User: Which surface of the target does this binder cover?

Target, a phage gp6-like head-tail connector protein: MNEVQILALVKARLGITTAVRDEYLAAIISGVIDELEKEKGIVLNANNAHHLMFVVDYATWRYQSRDSDGAMPRHLQYRLRNLIISAGGGATSDL

Starting design, an 82-residue minibinder: SEEDRREMYELLFKIFGGNPENMVNFLKQLKENYPQYAKELEPLIKVLEGKDERLFIKKIGNLQRVLQGIDRAFEEAFEENQ

A model of the two together, with the target as the first chain:
Amino acid sequence: MNEVQILALVKARLGITTAVRDEYLAAIISGVIDELEKEKGIVLNANNAHHLMFVVDYATWRYQSRDSDGAMPRHLQYRLRNLIISAGGGATSDL
Amino acid sequence: SEEDRREMYELLFKIFGGNPENMVNFLKQLKENYPQYAKELEPLIKVLEGKDERLFIKKIGNLQRVLQGIDRAFEEAFEENQ
Repeated sequence: MNEVQILALVKARLGITTAVRDEYLAAIISGVIDELEKEKGIVLNANNAHHLMFVVDYATWRYQSRDSDGAMPRHLQYRLRNLIISAGGGATSDL
Repeated sequence: SEEDRREMYELLFKIFGGNPENMVNFLKQLKENYPQYAKELEPLIKVLEGKDERLFIKKIGNLQRVLQGIDRAFEEAFEENQ
């Protein structure tokens, strides 16, 4: 995944133009990608806009909930489940 | 504000390698995958293809709305189906 592109899209979505939070946002983005690939077994494709926008939206949620203990919104859980089904290459079915 | 919009454009332009053609390609990809936002995306694409940076900066709020709207559209669809 292109983490620099994702950072810019998260900032664009949030209307953030300064670099003050770039390290924090980059850490969130890296953690989201690592979770999806290593914990969920998802094969993220940088050329797939649905994958890209899910990472953007998930990282945005992490950022917006940074001061709370809120559970992941159900629509994001639903998108995550669909992504696991469609792109779960690391957990391919055993024959 | 217009100053905020110009700063956002400069951030995006830099990330796309200082090449508006890369930004056009991204917006076209976004339109292909989210055709419900074609009305918002097509003016942005056409303005960049015409190399009218000033008009693109004026319309950059459309991009922010699309990015916010994708997540919101999933939320609304989920709630309607519950």

Reply: It covers a mostly helical face. Binder helix 1 lies along the target from Val4 to Thr17, and helix 2 meets target Leu9 and the stretch from Asn47 to Met53. Helix 4 runs from target Ala12 and Met53 across a polar patch that includes Arg13, Asp57, His75 and Arg79. Every structure and binding outcome here is computed, and none is measured. Each trial is compared with the parent sequence, meaning the best design so far.

User: Which better describes the Phe74Asp variant: a stronger binder than the starting design, or a weaker one?

Reply: A weaker one, by prediction. Binder Phe74, on helix 4, rests against target Arg79. Aspartate could in principle pair with arginine, but the variant has no reliable bound structure, which suggests that a negative charge cannot replace the ring.

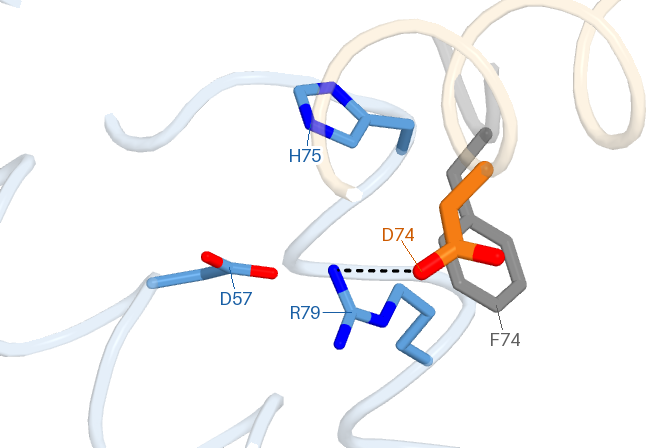
Phe74Asp near target Asp57, His75 and Arg79, with the old side chain gray, the new one orange and target residues blue. Each close-up shows one of several predicted models, with close polar atoms joined by dashes; only those that persist from model to model count as bonds in the text.

User: Describe how Phe74Tyr binds compared with the parent sequence.

Reply: It is predicted to bind more tightly. Tyrosine keeps the contact with target Arg79 and adds a hydrogen bond to target His50, the likely source of the gain. Tyr74 joins the parent sequence.

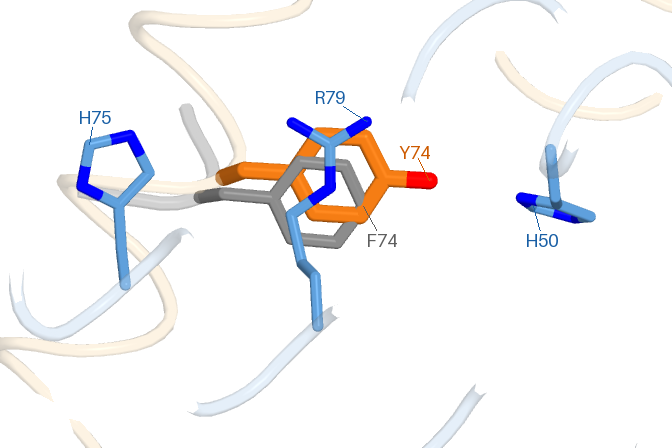
Phe74Tyr with target His50, His75 and Arg79.

User: Would Leu67Ile hurt how this binder sticks?

Reply: Yes, it's predicted to hurt. Binder Leu67, on helix 4, touches target Ala12, Arg13 and Met53, while isoleucine reaches only Arg13. Branching closer to the backbone seems to fit less well, despite new contacts from binder Gln64 and Gln68.

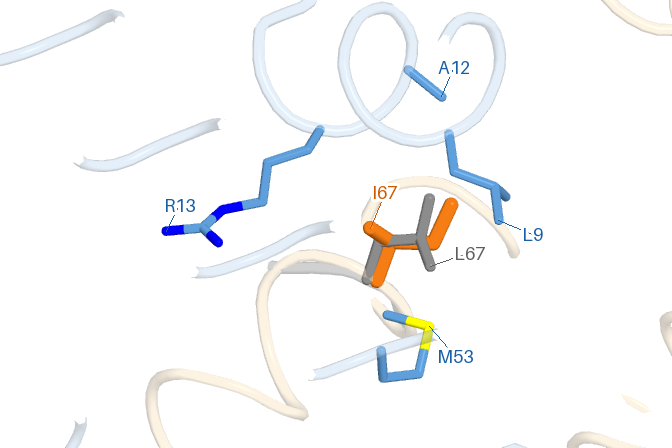
Leu67Ile among target Leu9, Ala12, Arg13 and Met53.

User: What's the binding verdict on Tyr74Gly?

Reply: Unfavorable: much weaker predicted binding. Glycine has no side chain to meet target His50 or Arg79, and its flexibility may also loosen the helix. The variant cannot be placed on the target with confidence.

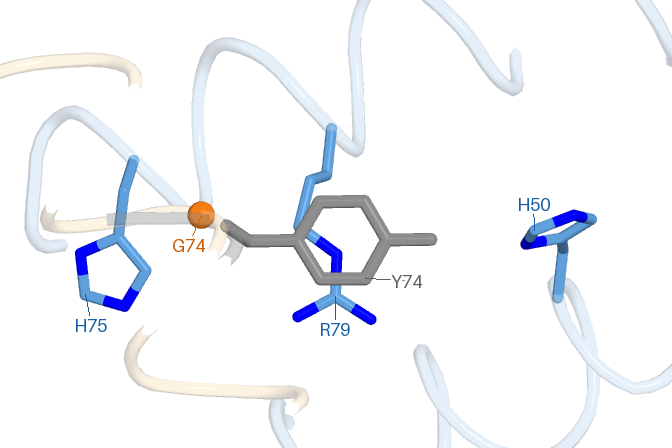
Tyr74Gly with target His50, His75 and Arg79.

User: Does the variant with Leu67Val and Phe78Asn bind less well than the parent sequence?

Reply: Yes, far less well in the prediction, which yields no dependable complex. Valine shortens the side chain facing target Ala12 and Met53, and asparagine removes the helix 4 ring that lies against target Arg74, His75 and Tyr78. Either loss could be responsible, or both.

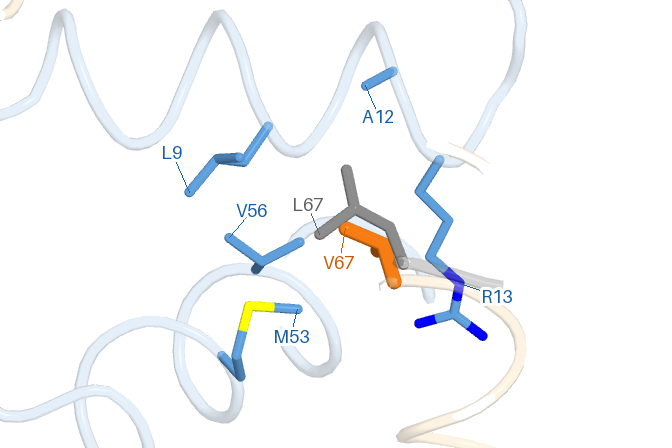
Leu67Val among target Leu9, Ala12, Arg13, Met53 and Val56.

User: Is the Glu75Ser variant a stronger binder or a weaker one?

Reply: A weaker one, as modelled. Both side chains touch target His75, so the contacts don't explain it. Serine's lower preference for helices is one possible cause.

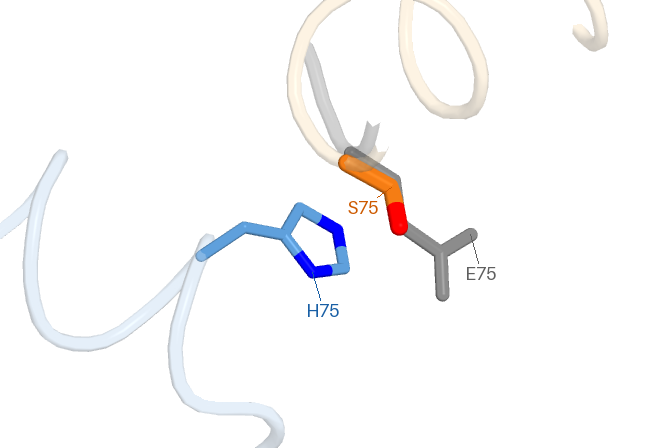
Glu75Ser beside target His75.

User: How does Asp4Leu with Gln68Leu compare with the parent sequence?

Reply: It is expected to bind more weakly. Binder position 4, on helix 1, only grazes target Thr17 either way. On helix 4, Gln68 hydrogen-bonds to the backbone of target Arg13, whereas leucine just leans on that residue. The lost bond may matter, but neither swap is tested alone.

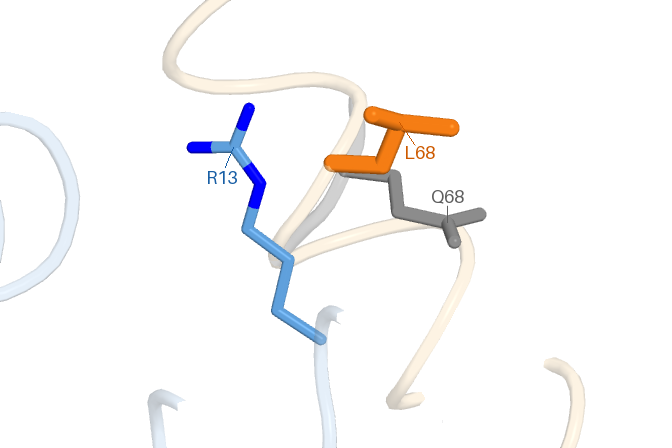
Gln68Leu beside target Arg13.

User: Would Leu67Arg with Phe78Asp hurt binding?

Reply: Yes, it's predicted to hurt badly, and no trustworthy binding arrangement emerges. Two hydrophobic contacts give way to charges. Arginine would sit by target Met53 and the positive Arg13, and aspartate would lack the ring that covers target Arg74, His75 and Tyr78. Their effects can't be separated.

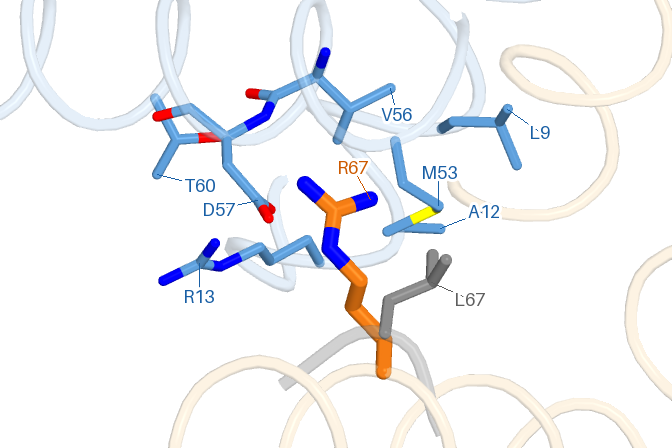
Leu67Arg laid onto the earlier design's pose, near target Leu9, Ala12, Arg13, Met53 and Asp57.

User: What's the verdict on Met8Tyr?

Reply: Unfavorable: far weaker computed binding. Binder Met8, on helix 1, lies against target Ala12, Gly15 and Thr17, where a helix turns into a loop. A rigid ring may not follow that contour as flexible methionine does, though the variant's placement is too uncertain to show this.

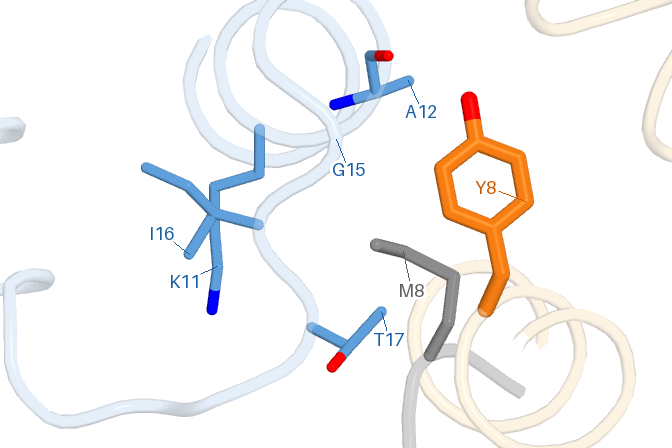
Met8Tyr with target Lys11, Ala12, Gly15, Ile16 and Thr17.

User: Does the Leu67Met variant bind less well than the parent sequence?

Reply: Yes, less well, by prediction. Methionine keeps target Arg13 and Met53 and reaches Leu9 and Val56, but loses Ala12. Contact with target Thr17 also shifts from binder Glu7 to Asp4. Isoleucine loses Ala12 too, so leucine's shape may matter more than extra reach.

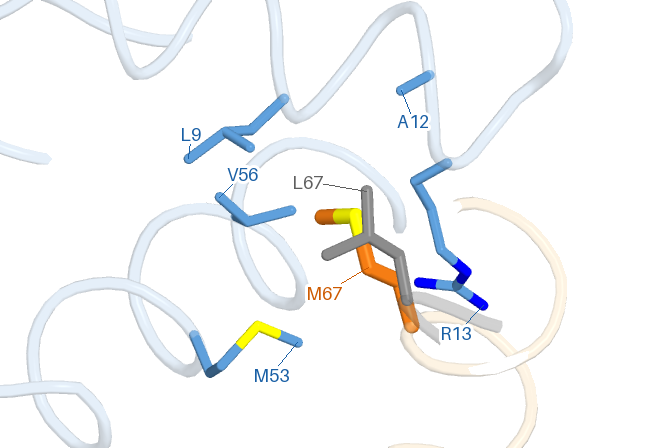
Leu67Met among target Leu9, Ala12, Arg13, Met53 and Val56.

User: Which describes Tyr74Ala: stronger or weaker?

Reply: Much weaker in the prediction, with no well-defined bound position. Alanine suits a helix but cannot supply tyrosine's contacts with target His50 and Arg79. This suggests that glycine's result also reflects the missing side chain more than added flexibility.

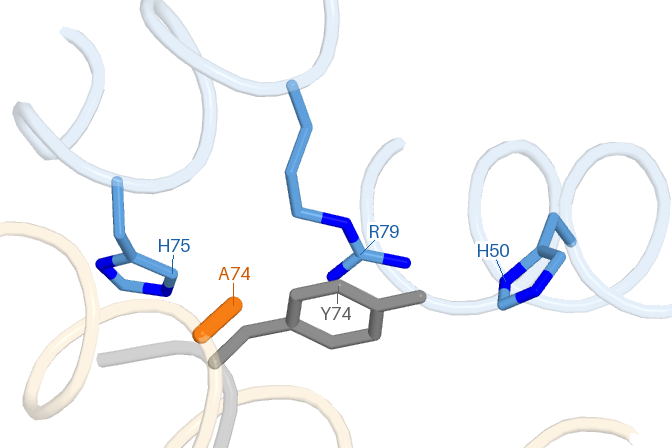
Tyr74Ala with target His50, His75 and Arg79.

User: Describe how the variant with Glu10Lys and Glu75Arg binds.

Reply: It is predicted to bind more tightly than the parent sequence. Binder position 10, on helix 1, has no consistent target contact before or after, and position 75 still touches target His75. The contacts don't explain the gain, and neither swap can be credited alone. Both carry forward.

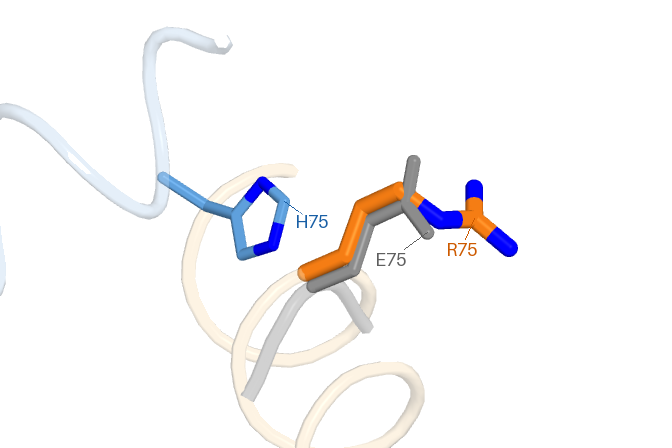
Glu75Arg beside target His75.

User: Would Ile15Ala hurt how the binder sticks?

Reply: No, it's predicted to help a great deal. Binder Ile15, on helix 1, touches target Val4, Gln5 and Ala8. Alanine touches only Val4, and binder Leu11 also loses target Lys11. Lost contacts don't account for a gain, but perhaps the bulky isoleucine crowds the two helices, or alanine steadies its own. Ala15 enters the parent sequence.

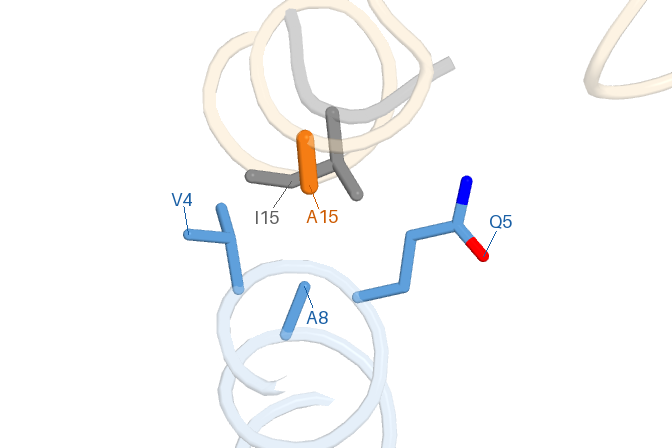
Ile15Ala facing target Val4, Gln5 and Ala8.

User: What's the binding verdict on Gln68Val?

Reply: Indifferent: no real change is predicted. Valine gives up the hydrogen bond to the backbone of target Arg13 and hardly reaches that residue. The bond therefore looks dispensable here, which weakens it as an explanation for the Asp4Leu and Gln68Leu result. The parent sequence keeps Gln68.

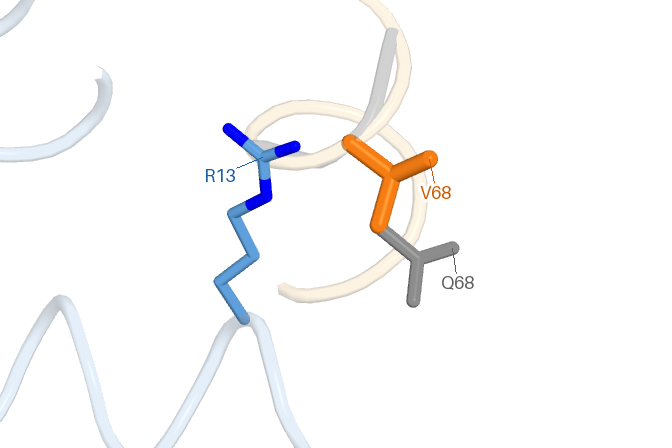
Gln68Val beside target Arg13.

User: Does Ile70Trp with Arg75Tyr bind less well than the parent sequence?

Reply: Yes, far less well, as computed. On helix 4, tryptophan still meets target Met53, but tyrosine loses target His75. Binder Asn33 loses target Ala49 and its bond to His50, and binder Gln64 moves its bond from the backbone of target Arg13 to that of Ala12. Binder Leu11 and Gln68 gain contacts. The large tryptophan may shift the interface, though either swap could contribute.

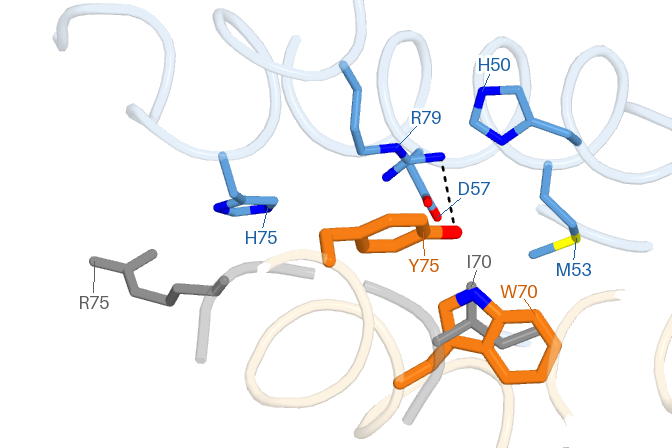
Ile70Trp and Arg75Tyr with target His50, Met53, Asp57, His75 and Arg79.

User: Is Phe26Leu a stronger binder or a weaker one?

Reply: Neither; its modelled binding is about equivalent. Binder Phe26, on helix 2, touches target Leu9 and Leu52. Leucine keeps only Leu9, while binder Leu11 picks up target Thr17. A smaller hydrophobic residue seems sufficient, but Phe26 stays.

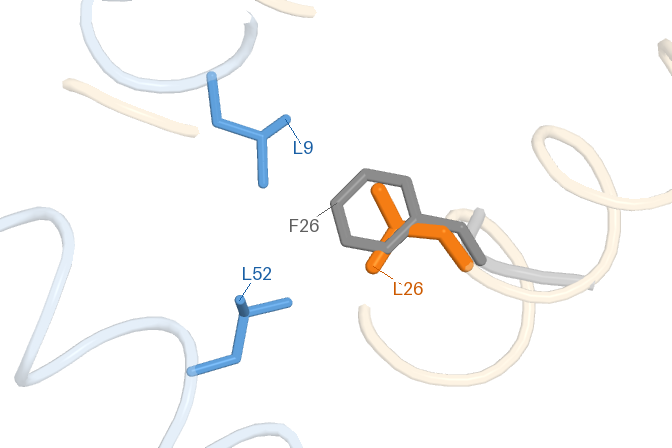
Phe26Leu with target Leu9 and Leu52.

User: Describe how Asp71Ser compares with the parent sequence.

Reply: It is expected to bind about as well. Binder Asp71, on helix 4, forms salt bridges with target Arg13 and Arg79 and a hydrogen bond to His75, but sits near the target's negative Asp57. Serine just hydrogen-bonds to Arg13. Repulsion and the cost of burying a charge may offset those salt bridges. Asp71 is retained.

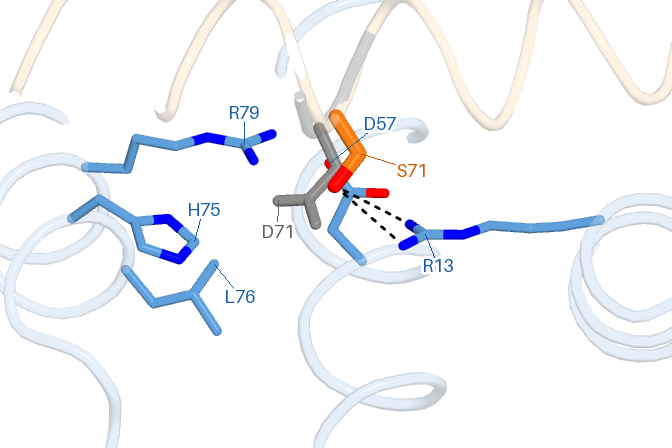
Asp71Ser among target Arg13, Asp57, His75, Leu76 and Arg79.

User: Would Glu7Gly with Arg75His hurt binding?

Reply: No, the prediction shows no real effect. Glycine on helix 1 loses most of Glu7's contact with target Thr17, histidine keeps the contact with target His75, and binder Leu11 regains target Lys11. The swaps could each be neutral or could cancel out, and neither is kept.

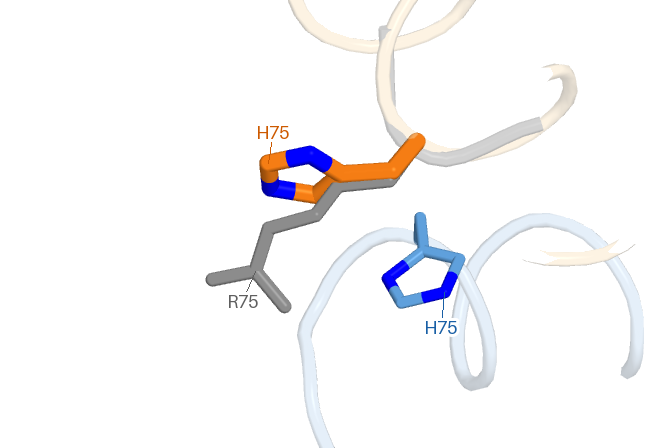
Arg75His beside target His75.

User: Which design comes out best overall?

Reply: The one carrying Glu10Lys, Ile15Ala, Phe74Tyr and Glu75Arg, which is predicted to bind far better than the start: SEEDRREMYKLLFKAFGGNPENMVNFLKQLKENYPQYAKELEPLIKVLEGKDERLFIKKIGNLQRVLQGIDRAYREAFEENQ

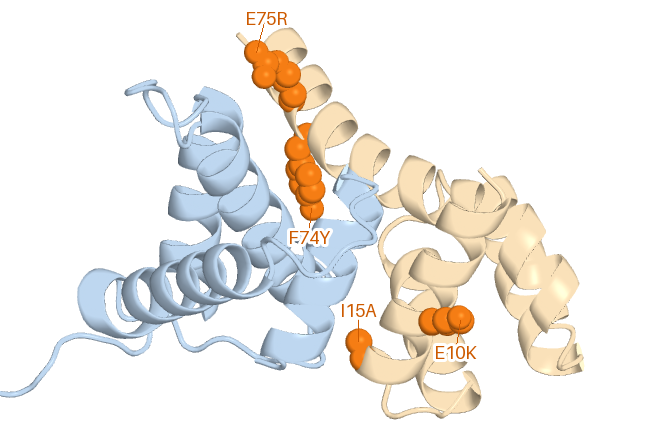
The final complex, with the target pale blue, the binder pale orange and side chains that differ from the start as orange spheres.

User: What does this target want from a binder?

Reply: The predictions favor closely fitting hydrophobic side chains bordered by hydrogen bonds. On binder helix 4, that means leucine at 67 against target Ala12, Arg13 and Met53, and an aromatic ring at 74 against target Arg79, preferably tyrosine to bond with His50. On helix 1, they favor methionine over tyrosine at 8 and alanine over isoleucine at 15. Binder Lys10 and Arg75 are favored as a pair.

Binder Ile70 and Phe78 look worth keeping, though they change only in double swaps. Binder Gln29, Leu30, Asn33 and Tyr34 cover the target from Asn47 to Met53 but are untested. Leucine at 26, valine at 68 and serine at 71 are each tolerated.

The predictions argue against removing the ring at 74, reshaping Leu67, putting serine at 75 or having bulky side chains at 15. They also caution against assuming that more contacts mean tighter binding.